The target was a pyridoxamine 5'-phosphate oxidase family protein from Natrialbaceae.

Target sequence: MPPEFTESETELSHEACEEILRDRGTGVLSLASGDEAYAVPISFGYAGETETVYVSFLGYSADSEKVAFAEDTSRASLVTYDVRGKFDWTSVVVRGPIREIDDDEWDGLVDAIEDNAWYPSLFSTSDPQGKLRGFALTVEELSGLEDDSGA

Starting nanobody, numbered sequentially along its chain: QVQLVESGGGLVQAGGSLTLSCVASGRRVIFLEMGWFRQAPGKEREFVAAINSFGGITNYADSVKGRFTISRDDAKNTVYLQMNSLKPEETAVYYCAAGYSVDDVDDPDDYKYWGQGTQVTVSS

In silico complex, binder last:
Amino acid sequence: MPPEFTESETELSHEACEEILRDRGTGVLSLASGDEAYAVPISFGYAGETETVYVSFLGYSADSEKVAFAEDTSRASLVTYDVRGKFDWTSVVVRGPIREIDDDEWDGLVDAIEDNAWYPSLFSTSDPQGKLRGFALTVEELSGLEDDSGA
Amino acid sequence: QVQLVESGGGLVQAGGSLTLSCVASGRRVIFLEMGWFRQAPGKEREFVAAINSFGGITNYADSVKGRFTISRDDAKNTVYLQMNSLKPEETAVYYCAAGYSVDDVDDPDDYKYWGQGTQVTVSS
Repeated sequence: MPPEFTESETELSHEACEEILRDRGTGVLSLASGDEAYAVPISFGYAGETETVYVSFLGYSADSEKVAFAEDTSRASLVTYDVRGKFDWTSVVVRGPIREIDDDEWDGLVDAIEDNAWYPSLFSTSDPQGKLRGFALTVEELSGLEDDSGA
Repeated sequence: QVQLVESGGGLVQAGGSLTLSCVASGRRVIFLEMGWFRQAPGKEREFVAAINSFGGITNYADSVKGRFTISRDDAKNTVYLQMNSLKPEETAVYYCAAGYSVDDVDDPDDYKYWGQGTQVTVSS
């Protein structure tokens, strides 16, 4: 095979995907309401012991679009990826149910988010009426791909 | 594992001013709803002021509105209560409180973490 563009990628192990989730703290969360998709860049934390991804939103009452979609979504996905070059990239996809956290989960959520490499930027919304809302995405499916042939 | 330490209390004459400070550790205040409560001898703990996790929303008890100001300095991880035109009936122990996503800002049961308090005494 003279071209290398067809078979250079490999599947990541479950453990490798978890390492990426622990090391990275930004990604894209995909939510749905019926047929309407809503995707947002987010900061996240990963709690490996419970296989849970934590995110937080600035929610202004019940009319925040992010919060409304998160409440209507039964099964969400999160993508985190790093593209360093054409043959040097990594991607991880998480899929599972998403729910708003209980009050006693806040310490764990903030611990997970503060543990990543990114400073928790609370999602550049200037909502002075806003209140922080926390969500948990349970990892039911975890898959990853990489290409490190050009590294 | 949030710890709150108040300071700035003391004796002041009626009409005077004090600034209380609450230094948080173990958590950045950008994640916390913060409040000030006070308790006079023989009375129930009462709400004074609150500030939300982003610092844009403040709430005050009617008895202090216009005289007290709550504020925060995220870089110092500190919340302040500026108290002006103090009255003798405001003699109390002042407590800093914190919680996540507090629904009822004037309900002390909504706040998970509490400081040990600082005494404010207003002499007539």

All structures and effects on binding described here were computed, not measured.

The first mutant was Arg28Tyr/Glu33Trp/Tyr113Arg. In the binder's CDR1, Arg28 had a salt bridge to the target's Glu114 and hydrogen-bonded to Tyr119, while Glu33 grazed target Lys131. In CDR3, Tyr113 hydrogen-bonded to target Asp107. The predicted effect was negative. The complex could not be modelled reliably, leaving the cause unclear.

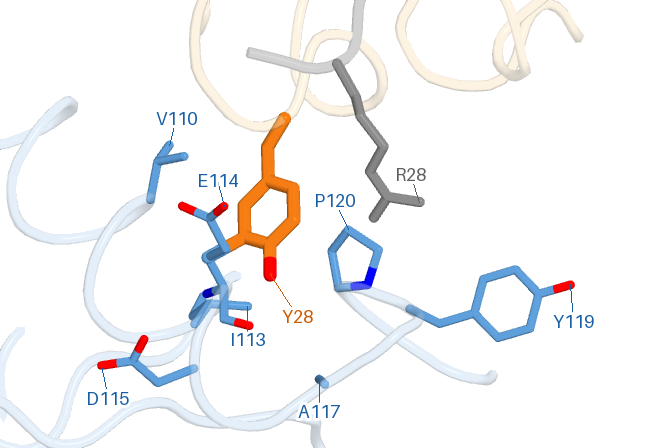
Arg28Tyr near target Glu114 and Tyr119, with the old side chain gray, the new one orange and target residues blue. Throughout, dashed lines are the polar contacts of just the one model drawn; the text follows the consensus of the predictions, so the two can differ.

Arg28Lys alone changed the binder's link to target Glu114 and Tyr119. Its predicted effect was neutral. Lysine kept the hydrogen bond but lost the salt bridge, which therefore seemed dispensable.

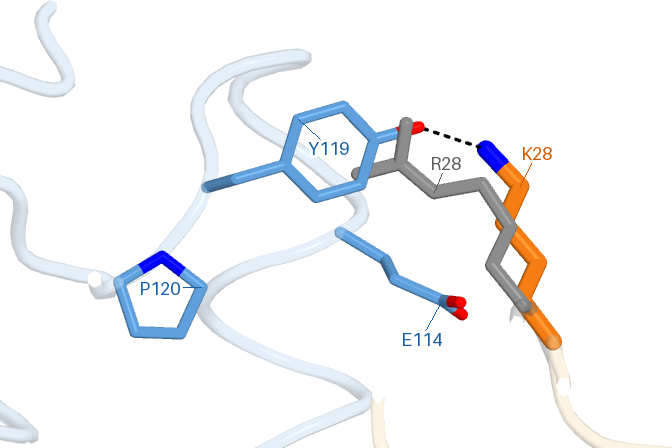
Arg28Lys with target Glu114, Tyr119 and Pro120.

Gly55Phe put a ring at a CDR2 position that had no stable contact. Predicted binding hardly changed. The ring rested on target Leu58, but binder Asn52 and Val102 lost hydrogen bonds to target Gly130 and Lys131, perhaps cancelling any gain.

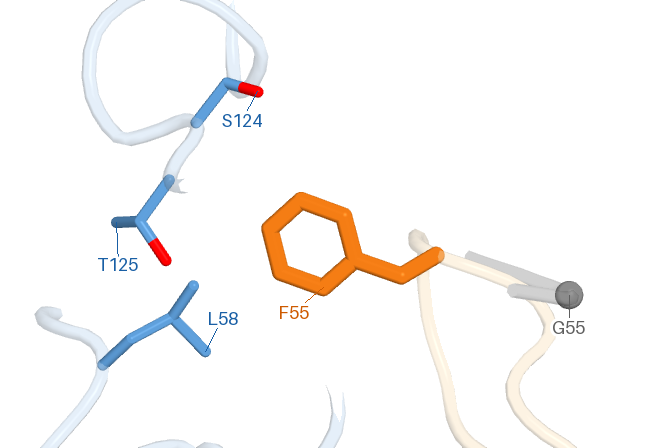
Gly55Phe near target Leu58, Ser124 and Thr125, with the old binder superimposed on the new pose.

Arg28Asn/Phe54Thr/Ile57Leu combined another edit facing target Glu114 and Tyr119 with two in CDR2, where Phe54 lay against target Leu58 and Leu132, and Ile57 against Gln129. The predicted effect was strongly negative. No dependable binding mode emerged. Losing the ring's hydrophobic surface was one possible cause, though no edit was isolated.

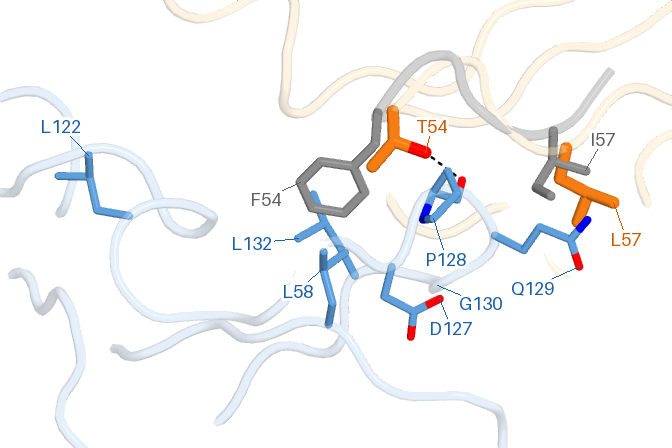
Phe54Thr and Ile57Leu near target Leu58, Gln129 and Leu132.

Arg28Lys/Glu33Asp revisited the arginine bound to target Glu114 and Tyr119 and shortened the acid that brushed target Lys131. The predicted effect was positive, and this mutant became the working design. Lys28 only grazed its partners, Asp33 made no lasting contact, and the hydrogen bonds of binder Asn52 and Val102 disappeared. The contacts did not explain the gain, but since Arg28Lys alone had been neutral, Glu33Asp probably contributed, by itself or through the pairing.

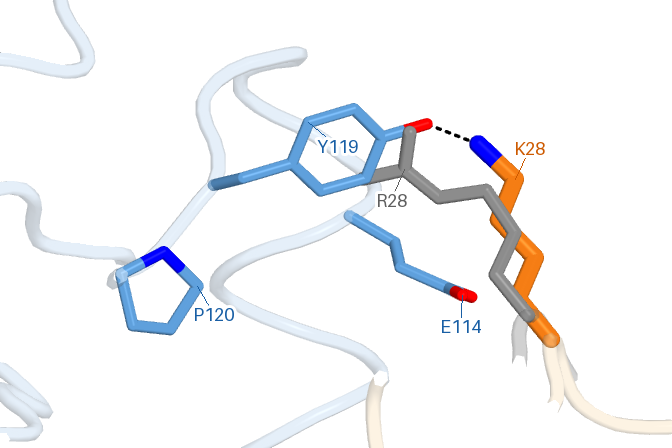
Arg28Lys, from the double mutant, beside target Glu114 and Tyr119.

Arg27Lys altered a CDR1 residue that formed salt bridges with Asp107, Asp111 and Glu114 on a target helix, hydrogen-bonded to the Asp107 backbone and leaned on Val110. The edit had a negative predicted effect. Lysine still touched Asp107 and Val110 but kept a salt bridge only to Asp111. Arginine's broad guanidinium group was probably better able to span the acidic patch.

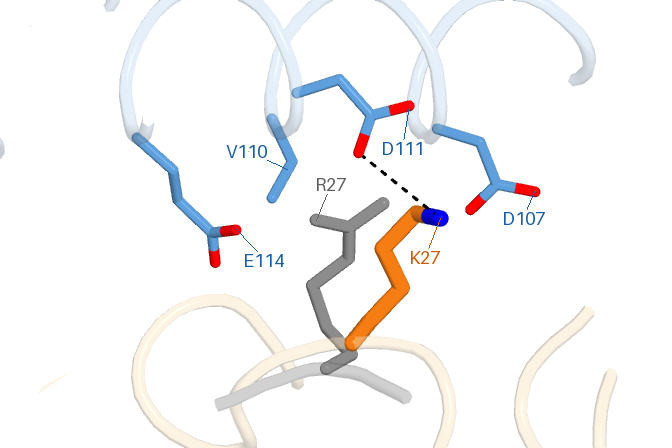
Arg27Lys with target Asp107, Val110, Asp111 and Glu114.

Phe31Leu replaced a CDR1 ring that sat against target Val110, Glu114 and Pro120. Here the predicted effect was negative. Leucine reached only Glu114, suggesting that it was too small to cover the hydrophobic surface between helix and loop.

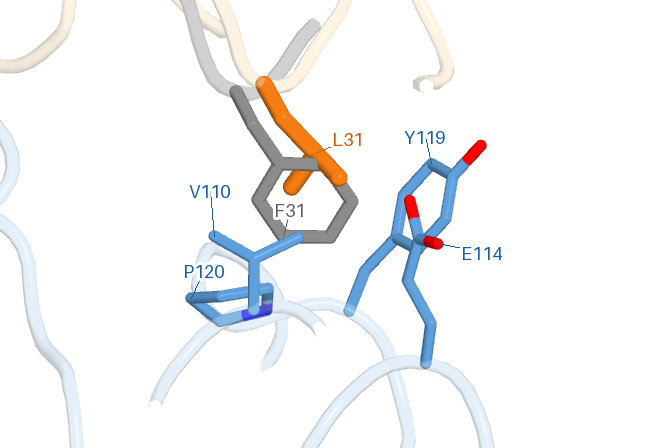
Phe31Leu among target Val110, Glu114, Tyr119 and Pro120.

Ser101Arg changed a CDR3 residue that touched target Trp106 and Lys131 and hydrogen-bonded to the Leu132 backbone. The effect on predicted binding was negative. Arginine gained a salt bridge to target Glu100 and contacted Trp106 and Leu132, but lost the backbone bond and approached target Arg133. That loss and the charge repulsion may have outweighed the new pairing.

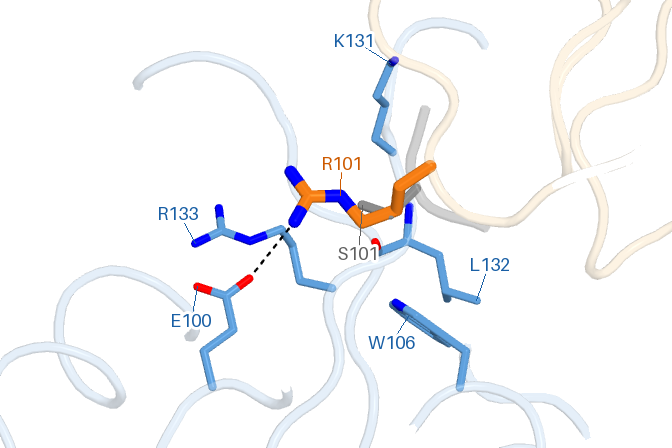
Ser101Arg with target Glu100, Trp106, Leu132 and Arg133.

Tyr100Glu/Asp103Glu/Tyr113Trp lay entirely in CDR3. Binder Tyr100 covered target Trp106, Asp107 and Val110 and, like Tyr113, hydrogen-bonded to Asp107, while binder Asp103 had a salt bridge to target Lys131. A large negative effect was predicted. The mutant could not be placed with confidence. Swapping a ring for a carboxylate beside an acidic helix was a plausible cause, inseparable here from the other edits.

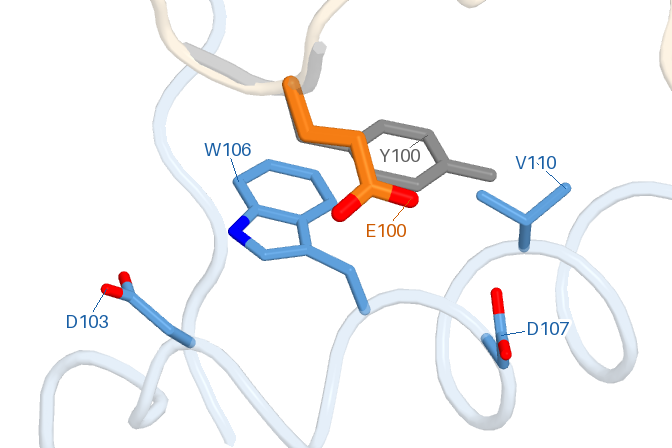
Tyr100Glu near target Asp103, Trp106, Asp107 and Val110.

In Asn52Arg/Ile57Phe/Tyr113Phe, the binder's original asparagine had skimmed target Gly130, the isoleucine had rested on Gln129, and the tyrosine had hydrogen-bonded to Asp107. The predicted effect was positive, making this the working design. Arg52 lay along target Lys131, and Phe57 covered Pro128 and Gln129, with a main-chain hydrogen bond to the Pro128 backbone. Phe113 had no persistent contact. A closer fit to this target loop may have helped, although no edit could be credited individually.

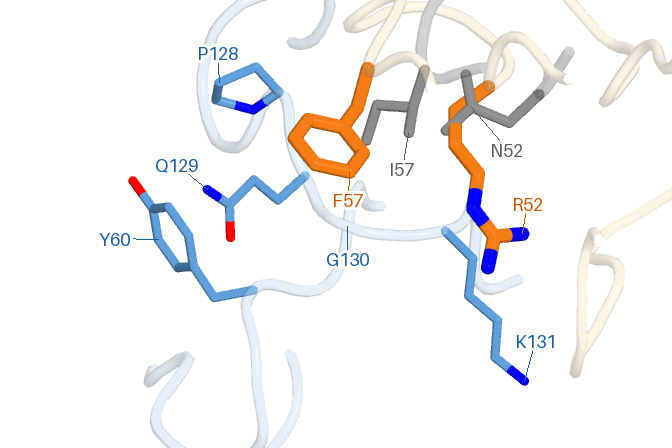
Ile57Phe and Asn52Arg along the target stretch from Pro128 to Lys131.

Gly55Arg/Tyr100His changed the glycine, now lightly touching target Leu58 and Pro128, and the tyrosine that engaged target Trp106, Asp107 and Val110. Its predicted effect was strongly negative. Arg55 contacted Leu58, while His100 retained only Trp106. The smaller ring's lost packing and hydrogen bond seemed the likelier cause, but the arginine could not be excluded.

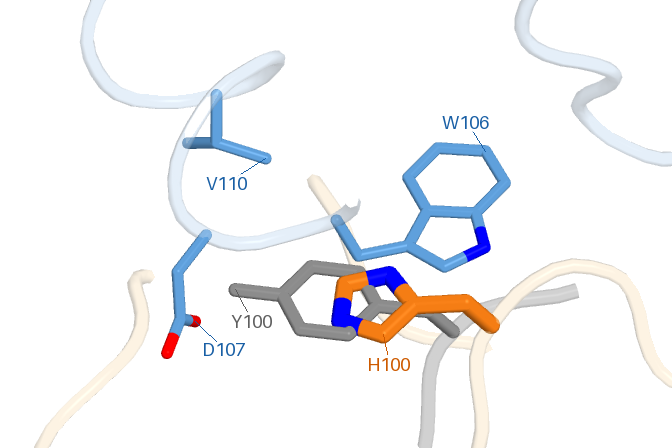
Tyr100His with target Trp106, Asp107 and Val110.

Phe31Tyr added a hydroxyl to the ring then lying against target Val110, Glu114 and Tyr119. The predicted effect was neutral. Tyrosine contacted Val110, Glu114 and Pro120 without forming a hydrogen bond, so it apparently offered much the same surface.

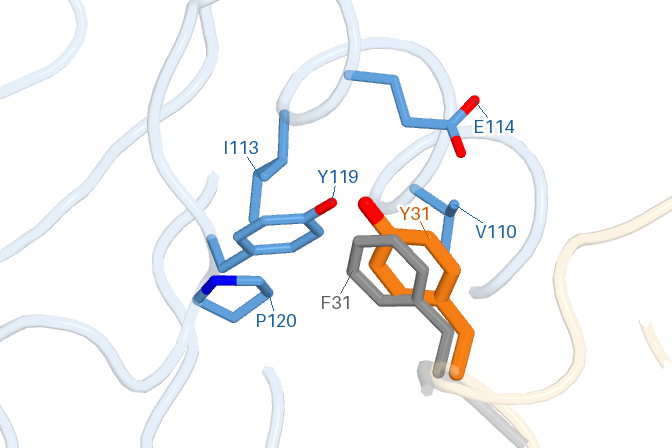
Phe31Tyr among target Val110, Glu114, Tyr119 and Pro120.

Phe31Trp enlarged the same ring beside target Val110, Glu114 and Tyr119. This edit had a positive predicted effect and entered the working design. Tryptophan kept those contacts, reached target Leu109, Ile113, Pro120 and Leu132, and hydrogen-bonded to Glu114. The indole probably filled a hydrophobic pocket that leucine, phenylalanine and tyrosine had only partly occupied.

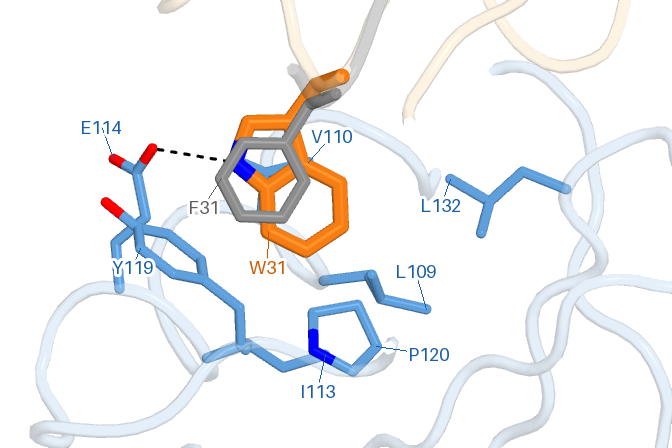
Phe31Trp with target Leu109, Val110, Ile113, Glu114, Tyr119, Pro120 and Leu132.

Lys28Ser/Ser53Gly/Asp103Tyr touched all three CDRs. Binder Lys28 lay against target Glu114 and hydrogen-bonded to Tyr119, Ser53 grazed target Leu58 and Leu132, and Asp103 paired with target Lys131. Together the edits had a negative predicted effect. Ser28 and Tyr103 made only glancing contacts and Gly53 no stable one. Binder Ser101 gained a hydrogen bond to Lys131, but Tyr100 lost touch with target Val110. The missing salt bridge and Tyr119 bond may both have mattered.

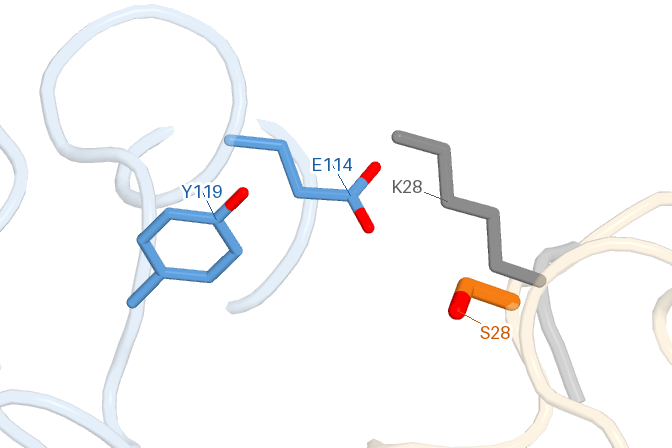
Lys28Ser beside target Glu114 and Tyr119.

Gly55Asn gave a polar side chain to the position that skimmed target Leu58 and Pro128. The predicted effect was negligible. Asparagine hydrogen-bonded to the backbone of target Pro128 and Gly130, possibly gaining little over the water it would displace.

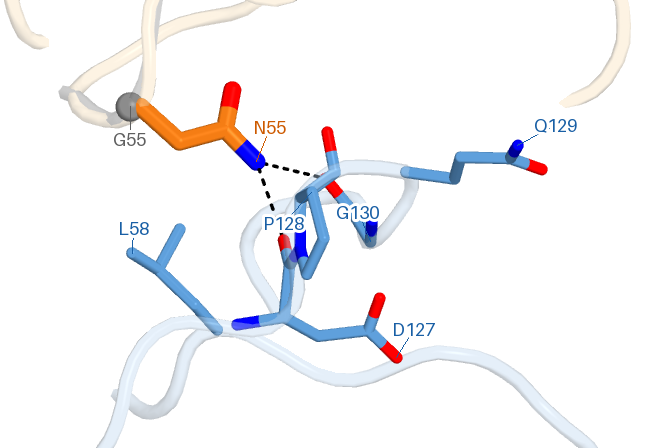
Gly55Asn near target Leu58, Pro128 and Gly130.

Arg27Tyr/Tyr100Trp/Val102Trp replaced the binder arginine that bridged target Asp107, Asp111 and Glu114, the tyrosine bound to Trp106, Asp107 and Val110, and a valine that brushed Lys131. The predicted effect was negative and large. Tyr27 engaged only Asp107, Trp100 only Trp106, and Trp102 nothing consistently. Binder Lys28 gained a salt bridge to Glu114, while Ser101 lost contact with Trp106. The weaker modelled hold on the helix likely explained much of the decline, though the edits were not separated.

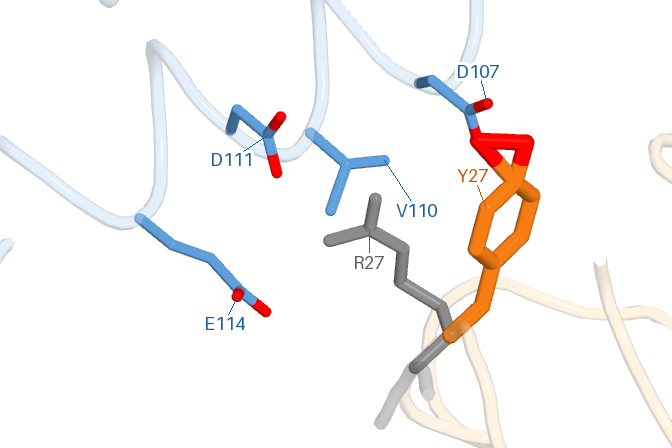
Arg27Tyr with target Asp107, Val110, Asp111 and Glu114.

The best design overall carried Arg28Lys/Phe31Trp/Glu33Asp/Asn52Arg/Ile57Phe/Tyr113Phe. It was predicted to bind far better than the starting nanobody, with moderate confidence in the modelled interface.

Final sequence: QVQLVESGGGLVQAGGSLTLSCVASGRKVIWLDMGWFRQAPGKEREFVAAIRSFGGFTNYADSVKGRFTISRDDAKNTVYLQMNSLKPEETAVYYCAAGYSVDDVDDPDDYKFWGQGTQVTVSS

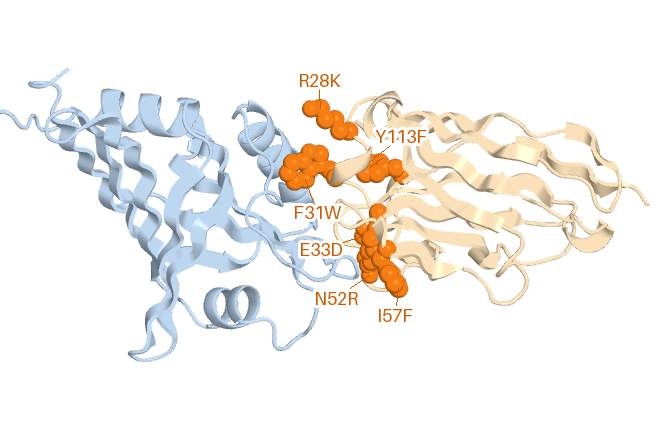
The final complex, with the target pale blue, the binder pale orange and side chains that differ from the start as orange spheres.

The predictions favored a binder that gripped the target helix from Trp106 to Glu114 and the neighboring stretch from Pro128 to Leu132. Single edits gave the clearest preferences: arginine at binder position 27 for the acidic patch, tryptophan at 31 for the hydrophobic pocket, and serine over arginine at 101, against the target's Leu132 backbone. Tyr100 also appeared important, since every mutant replacing it fared far worse, although each carried other edits.

Support was less direct for the binder's Phe54 against target Tyr119, Pro120 and Leu132, Arg52 and Phe57 along the Pro128 to Lys131 stretch, Asp103 opposite Lys131, and aspartate at 33. Binder position 28 accepted lysine or arginine, while 55 tolerated phenylalanine or asparagine without benefit. The predictions argued against shrinking residue 31, trading Arg27 even for lysine, placing a long positive side chain near target Arg133 and, more tentatively, disturbing Tyr100.